Nanobody substitutions against a PadR domain

A surface that mixes exposed hydrophobic groups with charges of both signs poses a double problem: a binder must cover the former while leaving the latter paired or solvated. The site here, on a PadR N-terminal domain-containing transcription regulator from the Parcubacteria group, presented that mixture across helices and neighbouring strands. All structures and binding outcomes described, however plausible, were computed rather than measured.

Target sequence: MNNDHTPLTPAVFHILLALSSEERHGYDIMKQVAKDSNNSVTMGPGTLYGSIKRMIDSGLITEVGTKLGENNKERIYYRLTAKGRKQLGAEINRYSAVVKMVKKSAPQFS

Starting nanobody: DVQLQESGGGLVQAGGSLRLSCAASGSILSFAIVGWWRQAPGKEREFVARIFLADTTSLADSVKGRFTISIDSAENTLALQMNRLKPEDTAVYYCFALDWDAYWGQGTQVTVSS

Predicted starting complex, target first:
């Protein structure tokens, strides 16, 4: 049972979504978030890593470790936890229910 | 490119203290994360302490209460104060900085004798 009925912020939602398909390092997360949100959510390194820290503290994502890149630069990779996947799914279901409701009661908005 | 250089390592008796310092070629405050990792012989590199500049400081459980991480913005250095050192703290300590790319120093040896 989740204990948090607070809707996800756009940053948290899009970070979870970006990590739903694969493990990613921070820059890759930033790029995927911008792409998935059609540039309505963009983040610099400070904002991104601040969000990542709070999400780690909340148990939504975890560090997988460092991997050596093609330029001999190490990157820190992240993945969803089981809790993170569950909370992402719940948020998606919440939006799906709202869209279904609008189609029935206010179809001019659909 | 960003260059990081550690100093302050050495040999110390158990229970003693050392202060590591890391100088950066660019502004320390321009990074999203700065911190320290360490690697003991035969082990993988492990997290010690870091500062998320947009949030708060984080320390590994094994060093909480003994180590303190700080930035001296006037000197543009990152520091690690290590107190009550144990032989288990023996390792090469690496300065670390992250924006979109990760940057590592060359490392400084800390040896804690029993």
């Amino acid at each position: 049972m989740n204990n948090d009925h607070t809707p996800l912020t756009p940053a948290v939602f899009h970070i979870l979504l970006a990590l739903s398909s694969e493990e990613r390092h921070g820059y890759d997360i930033m790029k995927q978030v911008a792409k998935d949100s059609n540039n309505s959510v963009t983040m610099g390194p400070g904002t991104l890593y601040g969000s990542i820290k709070r999400m780690i503290d909340s148990g939504l994502i975890t560090e997988v470790g460092t991997k050596l890149g093609e330029n001999n630069k190490e990157r820190i990779y992240y993945r969803l936890t089981a809790k993170g996947r569950k909370q992402l799914g719940a948020e998606i279901n919440r939006y799906s229910a709202v869209v279904k409701m609008v189609k029935k009661s206010a179809p001019q908005f659909s | 490119d960003v260059q990081l250089q550690e100093s302050g390592g050495g040999l110390v008796q158990a229970g003693g203290s050392l202060r590591l310092s890391c100088a950066a070629s660019g502004s320390i405050l321009s990074f999203a994360i700065v911190g320290w990792w360490r690697q003991a012989p035969g082990k993988e590199r492990e997290f010690v302490a870091r500062i998320f500049l947009a949030d708060t400081t984080s320390l590994a459980d094994s060093v909480k209460g003994r180590f303190t991480i700080s930035i001296d913005s006037a000197e543009n250095t990152l520091a690690l104060q290590m107190n009550r050192l144990k032989p288990e703290d023996t390792a090469v300590y690496y300065c670390f900085a992250l924006d979109w790319d990760a940057y590592w120093g060359q490392g400084t040896q800390v040896t804690v004798s029993s």

Numbering runs sequentially along each chain, not by an antibody scheme, and residues belong to the nanobody unless labelled as the target's. Initially, A32, I33, F52 and L98 gathered around target Y49, while W100 lay against target Y27, M30, G44, P45 and L48. R45, R50, D55 and D101 formed salt bridges to target E74, E63, R54 and R75, respectively. Each step was compared with the parent, the best design up to that point.

Step 1, A102L in CDR3, made the nanobody more likely to bind, by the model. Alanine had only grazed target K73 and E74, whereas leucine rested against target E74, R75 and I76. Better coverage of that strand apparently outweighed the loss of packing between F96 and target I76. The substitution was kept.

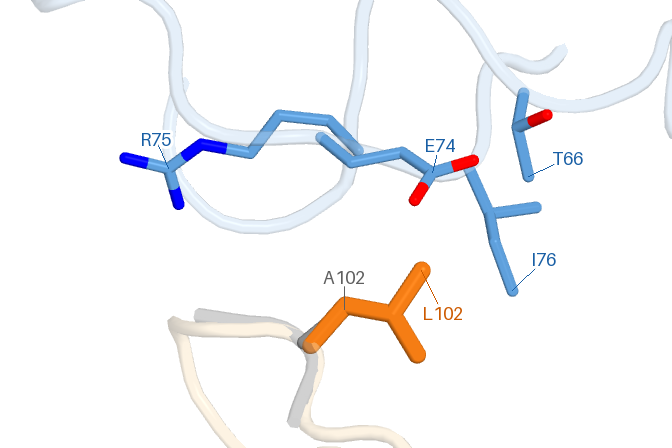
A102L beside target E74, R75 and I76, with the old side chain gray, the new one orange and target residues blue. These views use one predicted model apiece and draw its polar contacts as dashes; the text follows the consensus of the predictions, so the two can differ.

Step 2 introduced F52W in CDR2, and predicted binding became far more likely. Tryptophan retained phenylalanine's contacts with target Y49 and K53 and extended to target I52 and I56, while neighbouring L53 met target G46. The larger ring probably buried more of the helix's hydrophobic face. This became the parent.

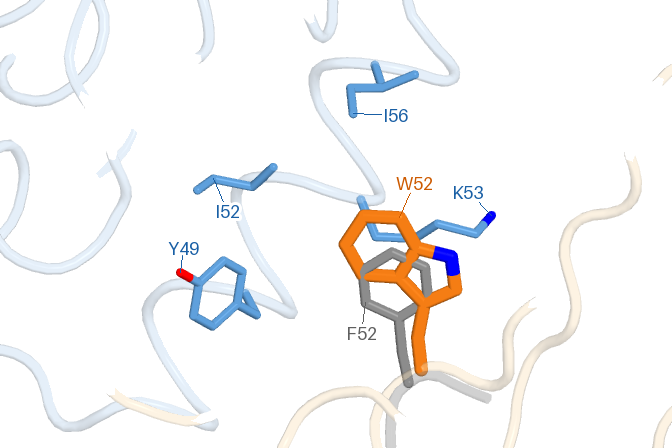
F52W with target Y49, I52, K53 and I56.

With R50Y in CDR2, step 3 gave a design the model found less likely to bind. Tyrosine touched and hydrogen-bonded to target E63, but arginine's salt bridge was gone. A neutral donor seemed a poor replacement opposite that carboxylate, and R50 stayed.

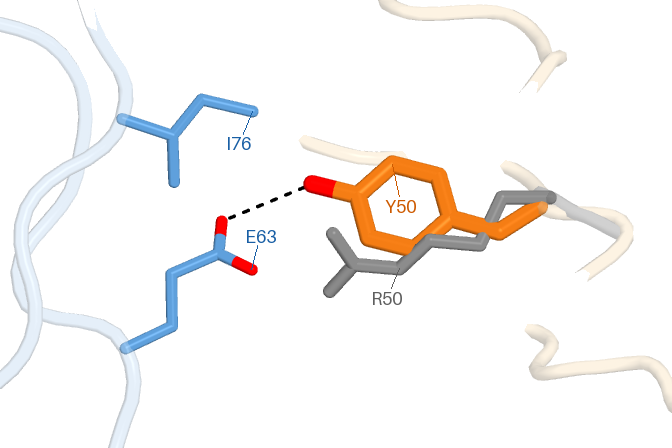
R50Y with target E63 and I76.

Step 4 tried R50N, which lowered the computed likelihood of binding. Short, neutral asparagine gave up the bridge to target E63 and found no stable partner. A32, W37 and L102 also lost touch with target P45, T66 and R75, respectively. The parent stood.

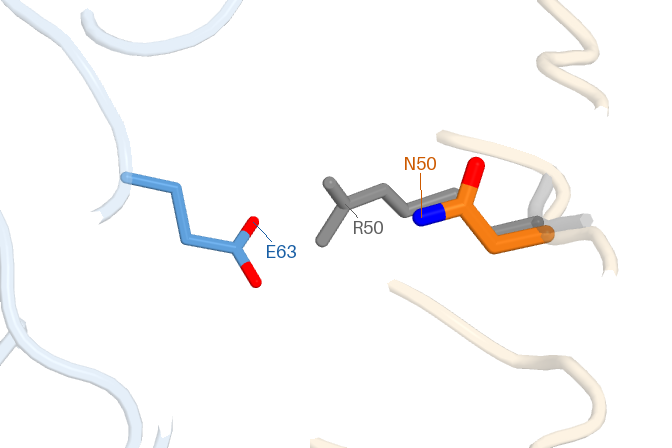
R50N with target E63.

I33P in CDR1, step 5, left the design far less likely to bind in the model and was discarded. Proline still contacted target Y49, as isoleucine had, but A32 came away from target P45 and Y49, and L53 from target G46. Proline's constrained backbone may have distorted the loop, at a cost that new CDR3 contacts could not repay.

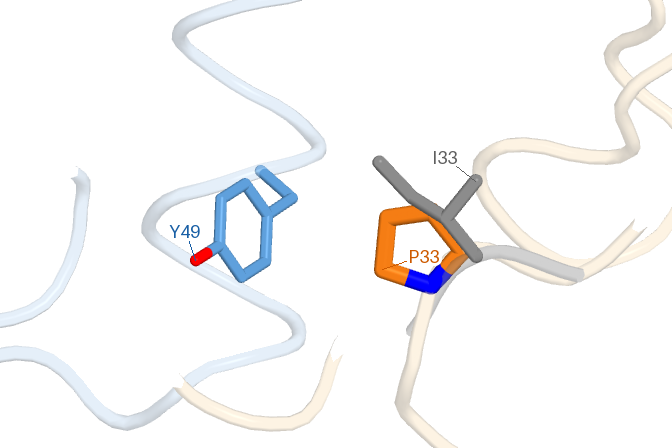
I33P with target Y49.

After D101E in CDR3, step 6, predicted binding was about as likely as before. Both acids bridged to target K73 and R75, suggesting that these flexible partners could accommodate an extra methylene. The parent kept D101.

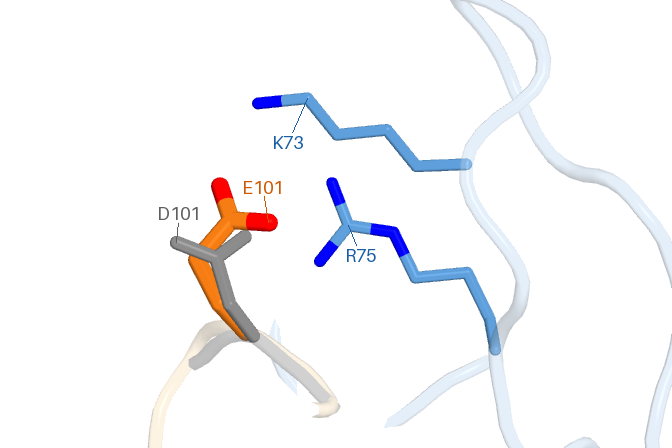
D101E with target K73 and R75.

Step 7 combined L53N+F96V+D99N across CDR2 and CDR3, and the model judged binding more likely. N53 preserved the packing against target G46 and added a hydrogen bond to its backbone, which glycine leaves accessible. V96 gave up a marginal contact with target I76, and N99 stayed against target P45 without aspartate's charge. Framework W37 shifted from target T66 to I76, and W52 lost target I56. The hydrogen bond may have helped, but no substitution was tested alone. All three were carried forward.

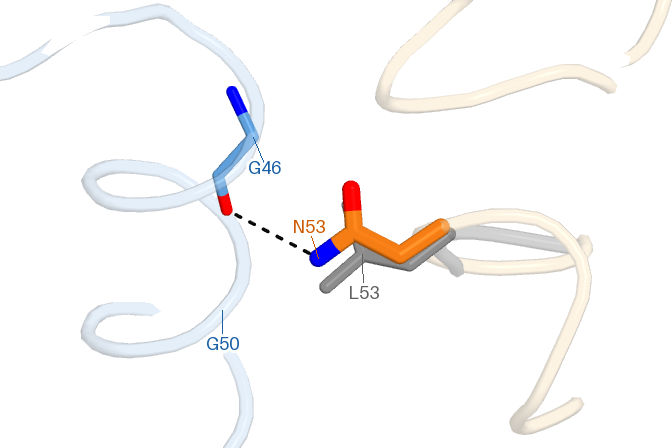
L53N with target G46 and G50.

In step 8, R50I made modelled binding far less likely. Isoleucine lost the salt bridge to target E63 and made no lasting contact of its own. With no other contacts changing, the missing charge pair was the simplest explanation, consistent with the tyrosine and asparagine results. Arginine was retained.

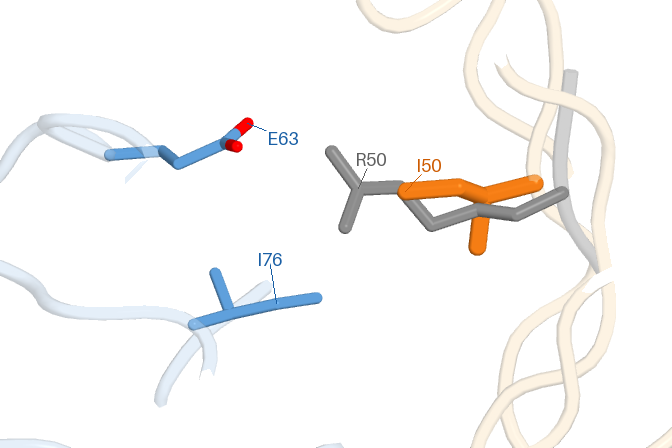
R50I with target E63 and I76.

Step 9, N53W+T56L+L98R in CDR2 and CDR3, was far less likely to bind, by the model. W53 touched target G46 without asparagine's hydrogen bond, and L56 lay against target K53 as threonine had. R98 left target Y49 to contact target I76 and hydrogen-bond to target Y78, while W37 lost target I76 and L102 lost target R75. Either the missing backbone bond or a charge in place of hydrophobic leucine could have contributed. None was kept.

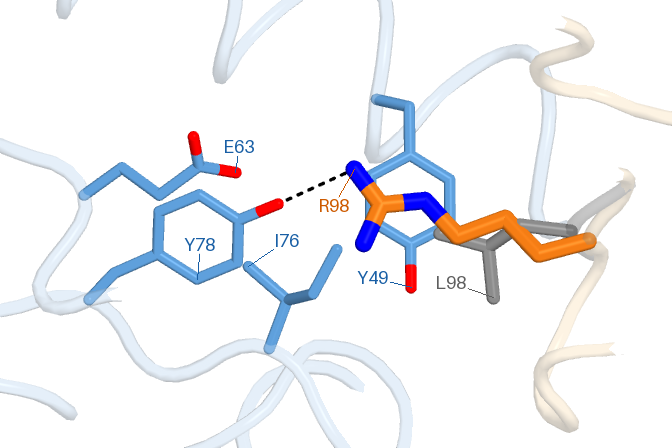
L98R with target Y49, E63, I76 and Y78.

For step 10, S58R+N99G+D101S in the same two loops, the computed chance of binding fell sharply. In the parent, S58 had brushed target K53, N99 had rested on target P45, and D101 had paired with target K73 and R75. The variant could not be placed reliably, so its contacts offered no explanation. Removing an acid, loosening CDR3 and putting arginine near a lysine were all possible liabilities. The parent remained.

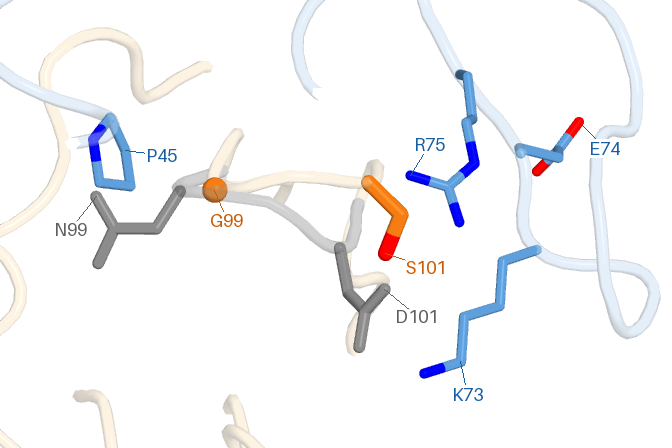
D101S and N99G with target P45, K73, E74 and R75.

Step 11 made N99Y in CDR3, and binding was predicted to be less likely. Tyrosine lay against target P45 just as asparagine had, and nearby W100, D101 and L102 even gained contacts. The contacts therefore did not explain the decline. N99 stayed.

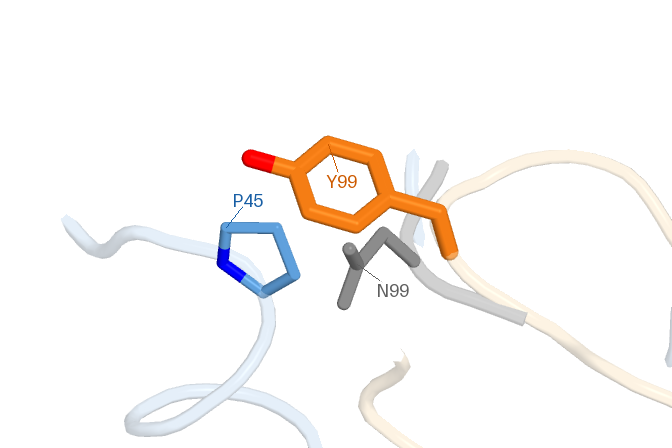
N99Y with target P45.

I33F+N53V+L102I changed all three CDRs in step 12, giving a design far less likely to bind in the model. Residue 33 switched from target Y49 to I76, and valine lost both the packing and the hydrogen bond at target G46. I102 gained a backbone hydrogen bond with target E74 but released target R75. A32 and W52 also lost target P45 and I52, respectively, suggesting a poorer fit to the helical surface despite new contacts with target K53. The set was dropped.

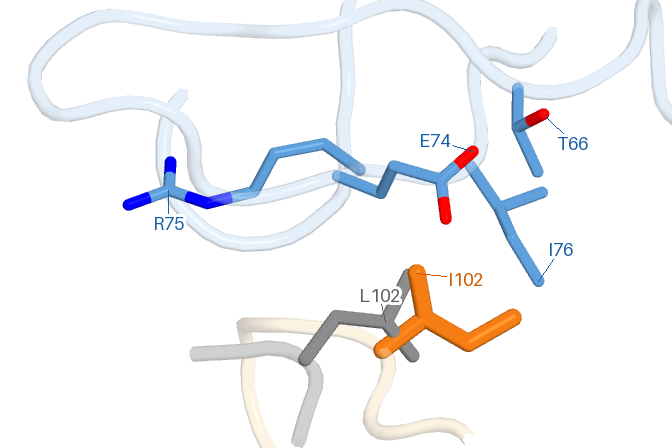
L102I with target T66, E74, R75 and I76.

Step 13 brought A32I into CDR1 and reduced the modelled likelihood of binding. Isoleucine kept alanine's contacts with target P45 and Y49, but N99 lost target P45, and W100 lost target G44 and its backbone hydrogen bond to target R75. Although CDR3 gained other contacts, the added bulk may have nudged it out of place. Alanine remained.

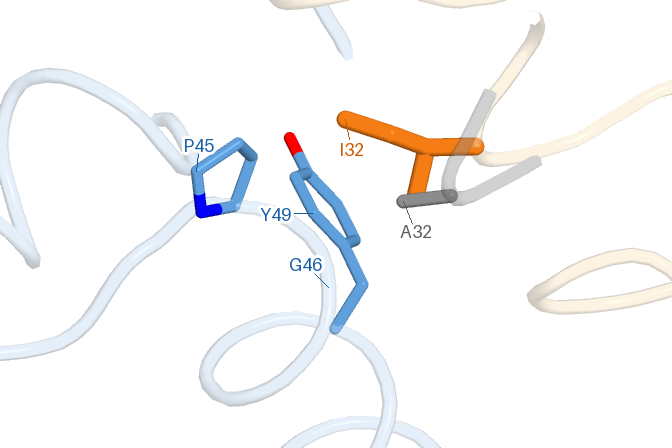
A32I with target P45, G46 and Y49.

Step 14, A32R+S58T+L102F, spanned the three CDRs and made predicted binding far less likely. R32 added target G46 to alanine's contacts, and T58 stayed as peripheral as serine. F102 exchanged target R75 for T66 and formed a backbone hydrogen bond with target E74. As with A32I, N99 lost target P45 and W100 lost target G44, hinting at crowding from position 32, though the effects could not be separated. The parent was unchanged.

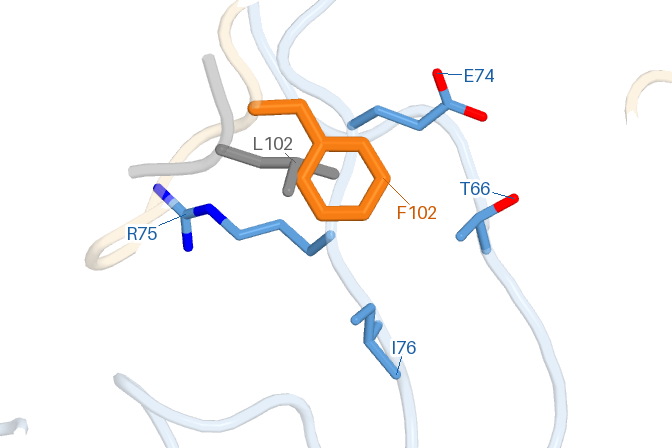
L102F with target T66, E74, R75 and I76.

Tested alone in step 15, L102I left the design about equally likely to bind, by the model. Isoleucine held target E74 and I76 without leucine's contact to target R75, which apparently sufficed. This pointed to the other substitutions, or the combination, as the trouble in step 12. Leucine stayed.

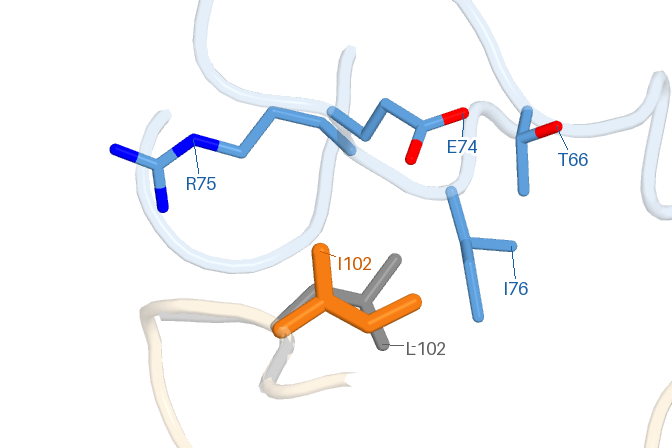
L102I with target T66, E74, R75 and I76.

With L102W, step 16, the model found binding less likely. Tryptophan kept target R75 and I76 but traded target E74 for T66. L98 lost target Y49, and framework W104 lost its hydrogen bond to target E74. The ring was probably too large to sit there without disturbing its neighbours, and it was not adopted.

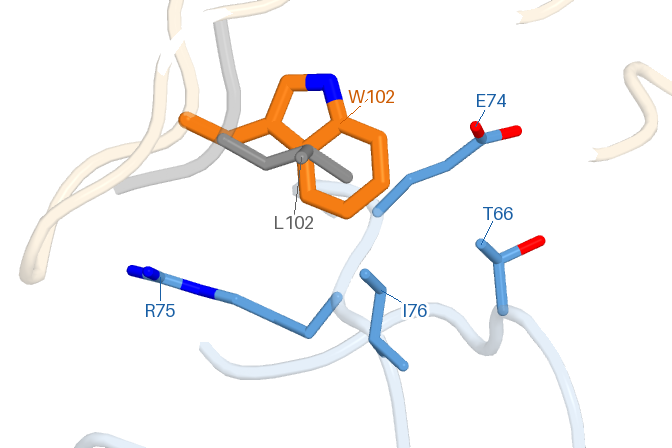
L102W with target T66, E74, R75 and I76.

The best design was thus the parent from step 7, carrying F52W+L53N+F96V+D99N+A102L. By the model it was far more likely to bind than the starting nanobody, and its interface was predicted with confidence.

Final sequence: DVQLQESGGGLVQAGGSLRLSCAASGSILSFAIVGWWRQAPGKEREFVARIWNADTTSLADSVKGRFTISIDSAENTLALQMNRLKPEDTAVYYCVALNWDLYWGQGTQVTVSS

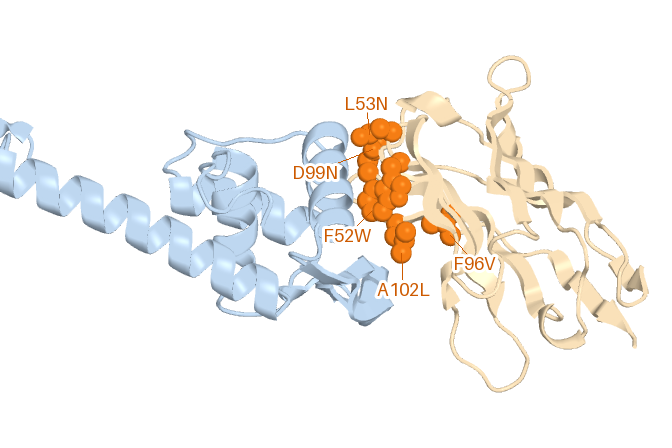
The final complex, with the target pale blue, the nanobody pale orange and side chains that differ from the start as orange spheres.

On the target's helical surface, the predictions favored broad aromatic coverage: W52 across target Y49, I52 and K53, with A32, I33 and L98 completing the packing around target Y49. W100 lay among target Y27, M30, P45 and L48, though it was never varied. Asparagines fitted at position 53, bonding to the backbone of target G46, and at 99, beside target P45, but their benefit was seen only together with V96.

Along the strands, the predictions favored complementary charges and moderate bulk: arginine at 50 for target E63, either acid at 101 for target K73 and R75, and leucine or isoleucine at 102 against target E74 and I76. Framework W37, R45 and W104 also contacted this edge. The changes to avoid were neutral replacements for R50, proline at 33, extra bulk at 32, and large aromatic rings at 99 or 102. Several of these added contacts yet lowered the predicted chance of binding, so a new contact had to be weighed against what it displaced.